The target is an HTH cro/C1-type domain-containing protein from Rhodobacterales.

Target sequence: MKNAETSTNDKYPYAEIGRRLRVLRETTGMNKADYAAICGYNYTRYINWESGHRRMMPDDAIILCEKFGVTLDFIYRGIEAQLPHSLLIAMSSKPRDKATKMSNETPE

The binder began as a 63-residue minibinder: DIKKEIKEIIKEIEKKLNEIFRKIIDEVDKTGDQELKVKVMFAIGKIMRKFNKAKEKILKLLQ

A model of the two together, with the target as the first chain:
Amino acid sequence: MKNAETSTNDKYPYAEIGRRLRVLRETTGMNKADYAAICGYNYTRYINWESGHRRMMPDDAIILCEKFGVTLDFIYRGIEAQLPHSLLIAMSSKPRDKATKMSNETPE
Amino acid sequence: DIKKEIKEIIKEIEKKLNEIFRKIIDEVDKTGDQELKVKVMFAIGKIMRKFNKAKEKILKLLQ
Repeated sequence: MKNAETSTNDKYPYAEIGRRLRVLRETTGMNKADYAAICGYNYTRYINWESGHRRMMPDDAIILCEKFGVTLDFIYRGIEAQLPHSLLIAMSSKPRDKATKMSNETPE
Repeated sequence: DIKKEIKEIIKEIEKKLNEIFRKIIDEVDKTGDQELKVKVMFAIGKIMRKFNKAKEKILKLLQ
């Protein structure tokens, strides 16, 4: 059964890219403001990318790859094969129970 | 008042920390070592979390 709730949220058309950006930031433990500042991004632009409201353009994504060692294939396509090992571990070693049980104390 | 002054001092420290971290990231970027980039970013994240906890404690004492 498939209905309108699954999907076509035109307000957040880039939600999958945004989700992967959020996962990357969360491996560092930084909030959005600190992360944007450290990466050299304008805060408002960054939060719009992370929410999926706007698409992170290739020029901005390349900067993140240069600073953090991520890949364009991960950001845009979700492909993890070429990610640095330490990043793969951090992304996959986070317990699902921790994410599920975690109180919403993060200020996002 | 004292609260406002301390808030401004904390803001200035935070700005300087960000500048220092960006310089470190830029130097690490020159190495081309993707694992090092990741590990340095993780270390910066740990430092920022500790800074933010200390900031929160100071600001709560000033309420």

The target's site combined nonpolar side chains (M30, I38, F68, L87) with charged ones (D34, E66, K67) and faced binder helices 1 and 2. All structures and binding changes here were computed, not measured. Each candidate was compared with the reference, the best design so far.

## Candidate 1

The mutations were F to M at position 21, V to K at 38 and R to M at 49. On the target, F21 had touched I38, V38 had met F68 and L87, and R49 had hydrogen-bonded to T28's backbone. Against the target, the trio made for a far worse predicted binder. No reliable pose emerged; lysine's charge may have suited the nonpolar patch poorly.

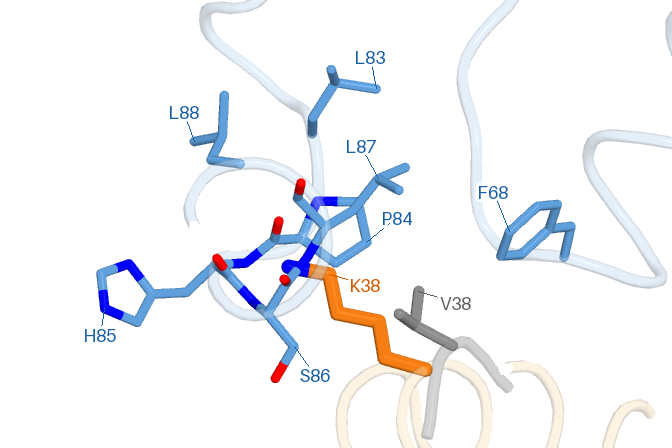
V to K at 38, overlaid on the earlier pose near target F68 and L87, with the old side chain gray, the new orange and target residues blue. Dashes in these pictures mark polar contacts in a single prediction; some don't hold up in repeat predictions, and the text doesn't count them.

## Candidate 2

Next came R to F at position 22, I to Y at 25 and M to V at 48. R22 had hydrogen-bonded to target A37's backbone, I25 had met target K67, and M48 had grazed target D34. What these mutations did, basically, was sharply reduce predicted binding. The binder could not be placed reliably, leaving the cause open.

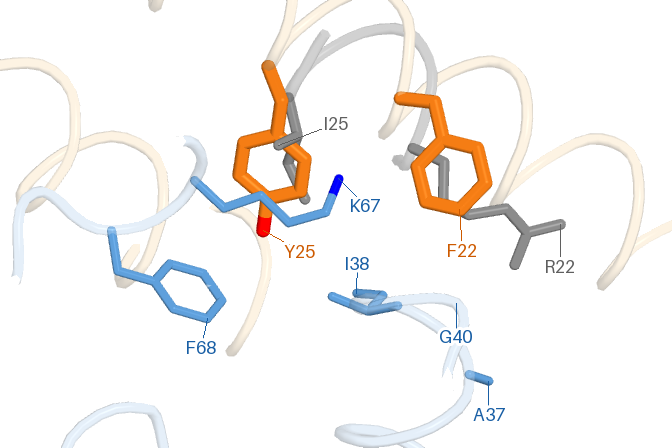
R to F at 22 and I to Y at 25, near target A37, I38 and K67.

## Candidate 3

This candidate combined F to M at position 21, R to W at 22 and K to R at 37. F21 and R22 had touched target I38, while K37 had hydrogen-bonded to target E66's backbone. The takeaway: predicted binding deteriorated severely. Without a dependable pose, no mutation could be singled out.

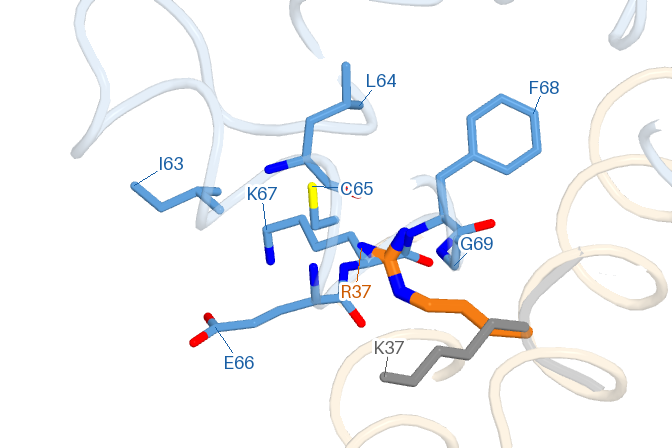
K to R at 37, overlaid on the earlier pose near target E66 and F68.

## Candidate 4

Here the mutations were E to Q at position 35, K to I at 39 and F to V at 42. On the target, E35 had hydrogen-bonded to S86, K39 had brushed it, and F42 had rested against T27, T28, F68, L87 and A90. Bearing these substitutions, the binder was predicted to bind much less strongly. Its placement was uncertain; valine perhaps left the phenylalanine's space underfilled.

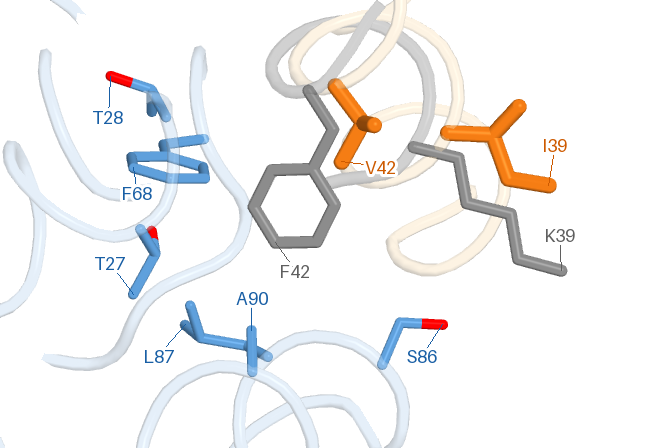
F to V at 42 and K to I at 39, overlaid on the earlier pose near target F68, S86 and L87.

## Candidate 5

K to S at position 37 replaced the lysine that lay along target E66, F68 and G69. With it introduced, the predicted verdict for binding was improvement. Serine only skimmed target E66 and K67, but the pose shifted: binder N18 gained a hydrogen bond to target D34, while R22 lost its bond to target A37. The shorter side chain probably let the helices settle differently. This became the reference.

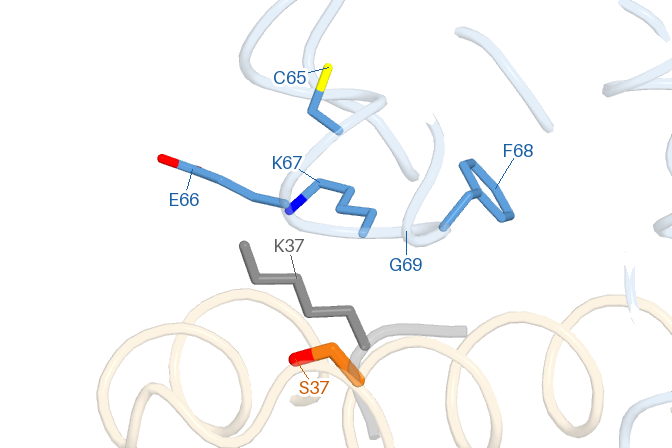
K to S at 37, near target E66 and K67.

## Candidate 6

M to L at position 48 altered a residue in light contact with target M30, D34 and I38. Under this mutation, the modelled interface became weaker. Leucine sat closer to target M30 and D34 but lost I38, so methionine's flexible, unbranched chain may have fitted better.

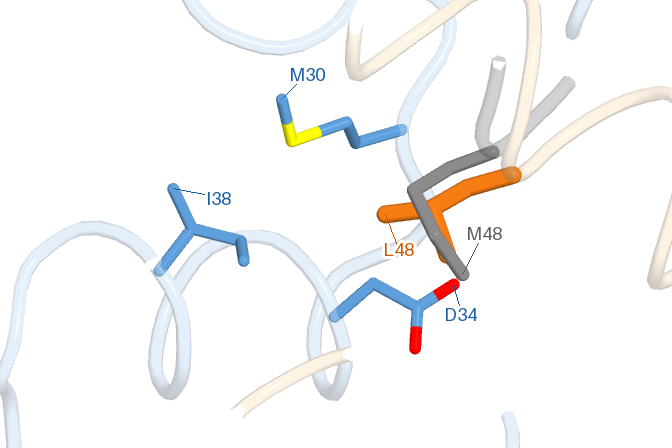
M to L at 48, near target M30, D34 and I38.

## Candidate 7

The mutations were Q to D at position 34, M to S at 48 and R to Y at 49. Q34 and R49 had hydrogen-bonded to the backbones of target C65 and R96 respectively; M48 had grazed target I38. Against the target, this set made for a much poorer predicted binder. The pose shifted, and although S48 bonded to target D34, both backbone bonds disappeared, a plausible cost.

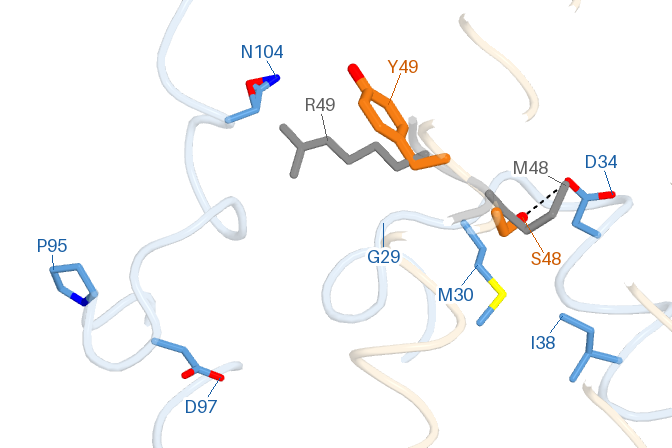
R to Y at 49 and M to S at 48, near target G29 and D34.

## Candidate 8

K to Q at position 46 changed a lysine that only brushed target T28, A99, T100 and S103. What it did, basically, was cut predicted binding drastically. Glutamine kept most of those faint contacts, so they did not explain the drop; the lost positive charge may have mattered.

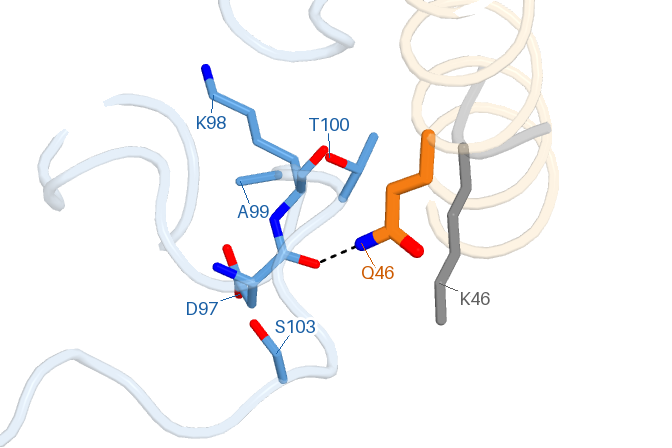
K to Q at 46, near target A99, T100 and S103.

## Candidate 9

This candidate carried I to W at position 25, D to Y at 26 and R to E at 49. On the target, I25 had skimmed K67, D26 had formed a salt bridge with it, and R49 had reached G29 and R96. The takeaway: computed binding deteriorated greatly. In a different pose, W25 met target M30 and F68, Y26 met target I38, and E49 had no lasting partner. The added aromatic contact apparently could not replace the polar links.

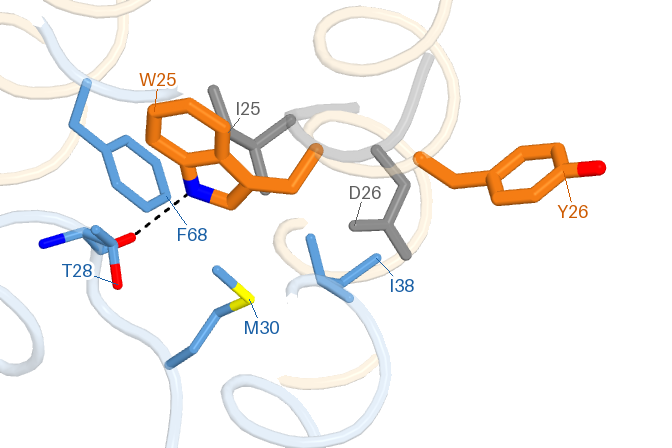
I to W at 25 and D to Y at 26 near target M30, I38 and F68, with the old binder overlaid on the new pose.

## Candidate 10

R to Q at position 49 replaced the arginine touching target G29 and R96. Bearing this substitution, the binder was expected to bind less strongly. Glutamine kept G29 but lost the backbone bond to R96, suggesting that arginine's reach or charge mattered.

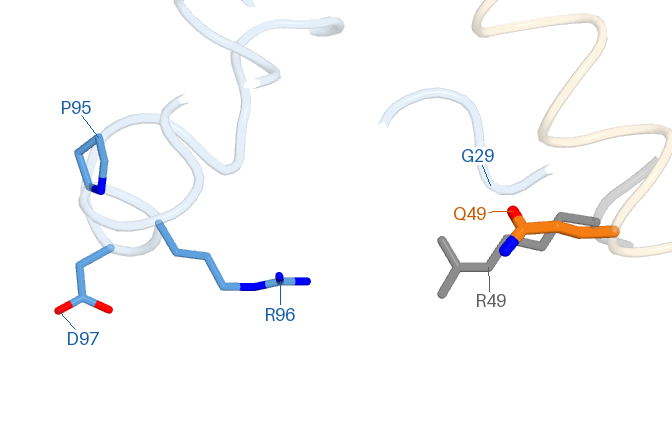
R to Q at 49, near target G29 and R96.

## Candidate 11

Next were M to L at position 41, I to W at 44 and R to W at 49. On the target, M41 had touched I38, K67 and F68, I44 had met I38, and R49 had bonded to R96. With these introduced, the predicted verdict was severe impairment. No trustworthy pose resulted; the tryptophans may have crowded the interface.

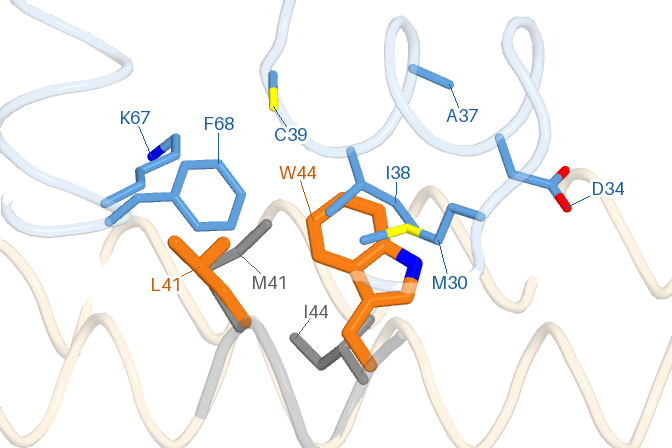
M to L at 41 and I to W at 44, overlaid on the earlier pose near target I38 and F68.

## Candidate 12

The mutations were N to Q at position 18, I to A at 25 and V to L at 38. On the target, N18 had hydrogen-bonded to D34, I25 had grazed I38 and K67, and V38 had touched F68. Under these mutations, the modelled interface became stronger. Q18 kept the bond, A25 skimmed target K67, and L38 added target L87 and a backbone-to-backbone hydrogen bond with K67. Leucine may have filled the nonpolar patch better, though no mutation was isolated. All three entered the new reference.

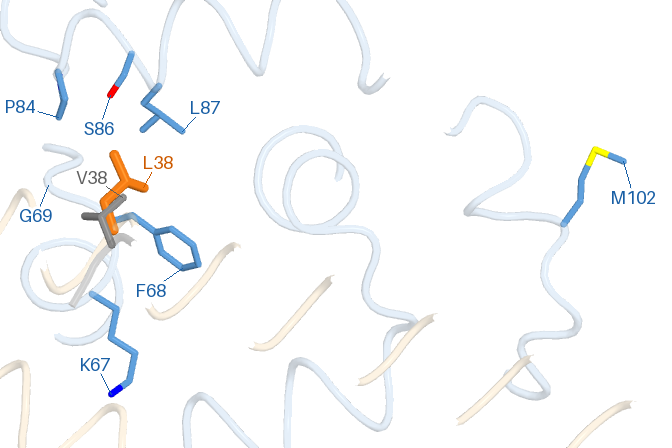
V to L at 38, near target K67, F68 and L87.

## Candidate 13

R to K at position 22 changed a residue lying against target I38 and G40. Against the target, it made for an essentially unchanged predicted binder. Lysine, also long and positive, kept the same contacts. The reference retained arginine.

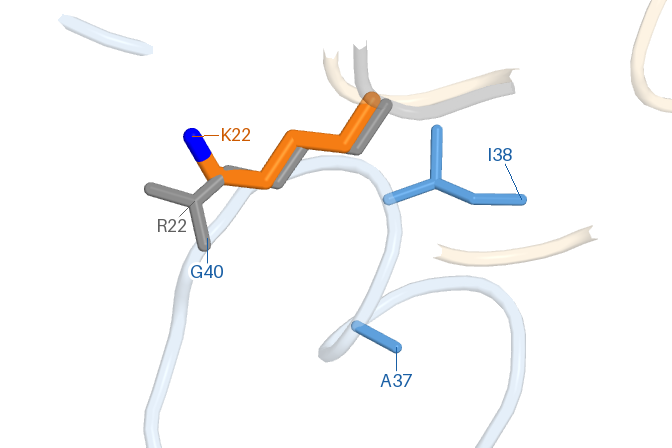
R to K at 22, near target I38 and G40.

## Candidate 14

N to S at position 52 replaced an asparagine hydrogen-bonded to target D34. What it did, basically, was leave predicted binding about as it was. Serine merely brushed target N31 and D34, so the bond seemed dispensable. The reference stood.

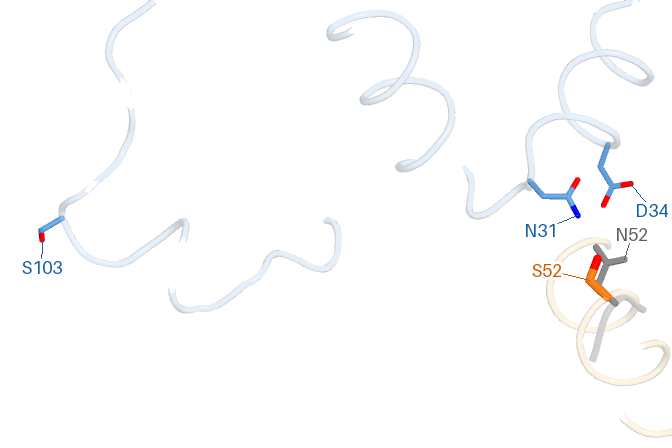
N to S at 52, near target N31 and D34.

## Candidate 15

This candidate combined F to I at position 42, K to Q at 46 and M to W at 48. On the target, F42 had spanned T27, T28, F68, L87 and A90, K46 had grazed T28, and M48 had met D34 and I38. The takeaway: predicted binding deteriorated steeply. I42 kept only T27, and W48 only D34. Lost nonpolar contact probably contributed, but the mutation at 46 had already been costly alone.

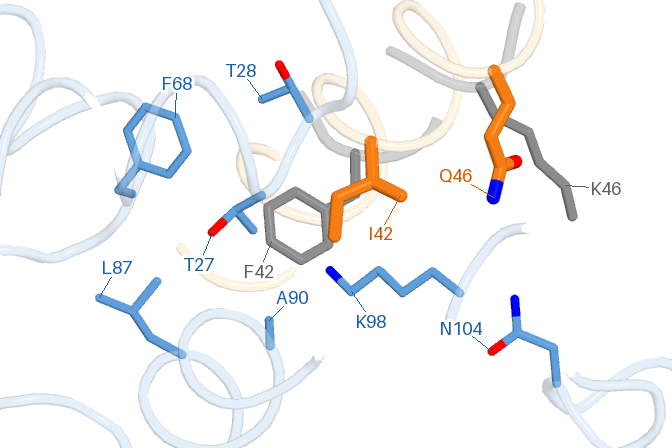
F to I at 42 and K to Q at 46, near target T27, F68 and L87.

## Candidate 16

The mutations were L to V at position 38, R to L at 49 and K to H at 53. L38 had touched target F68 and L87, R49 had formed a salt bridge with target D97, and K53 had no regular partner. Bearing these substitutions, the binder was predicted to bind far less strongly. It took another pose, with V38 against target Y14, I17 and Y76, L49 against target I62 and L72, and H53 unengaged. Earlier references had tolerated valine, making arginine's loss the likelier cause.

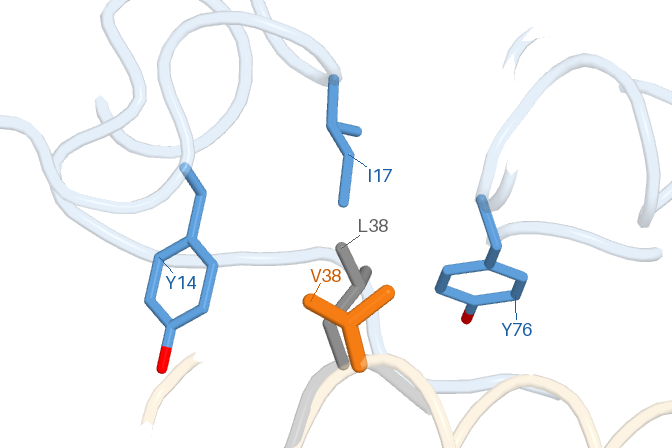
L to V at 38 near target Y14, I17 and Y76, with the old binder overlaid on the new pose.

## What the target wanted

Candidate 12 was best overall, carrying Q18, A25, S37 and L38, with a confidently modelled interface and better predicted binding than the start.

Final sequence: DIKKEIKEIIKEIEKKLQEIFRKIADEVDKTGDQELSLKVMFAIGKIMRKFNKAKEKILKLLQ

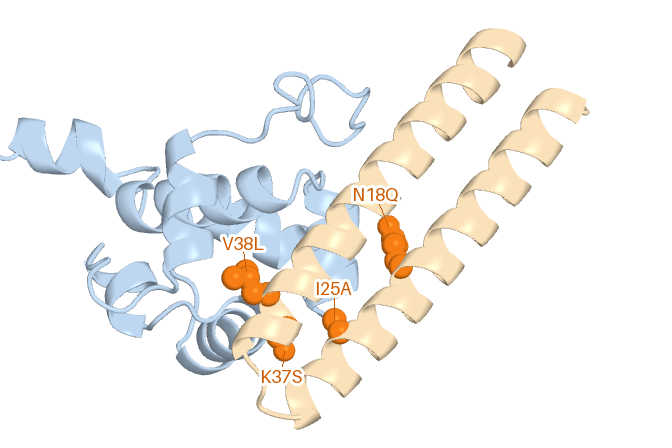
The final complex, with the target pale blue, the binder pale orange and side chains differing from the start as orange spheres.

The predictions favored a nonpolar center: binder L38, M41 and aromatic F42 against target F68, and F21, I44 and M48 against target I38. Around it, binder Q18 hydrogen-bonded to target D34, acidic D26 and D29 paired with target K67, and R49 reached target T28 and D97.

Single mutations gave the firmest evidence, favoring small serine at binder position 37, lysine at 46, methionine at 48 and arginine at 49, while tolerating lysine at 22 and serine at 52. Combined mutations argued more tentatively against a charge at 38, smaller side chains at 42, and bulky aromatics at 22, 25, 26, 44, 48 or 49.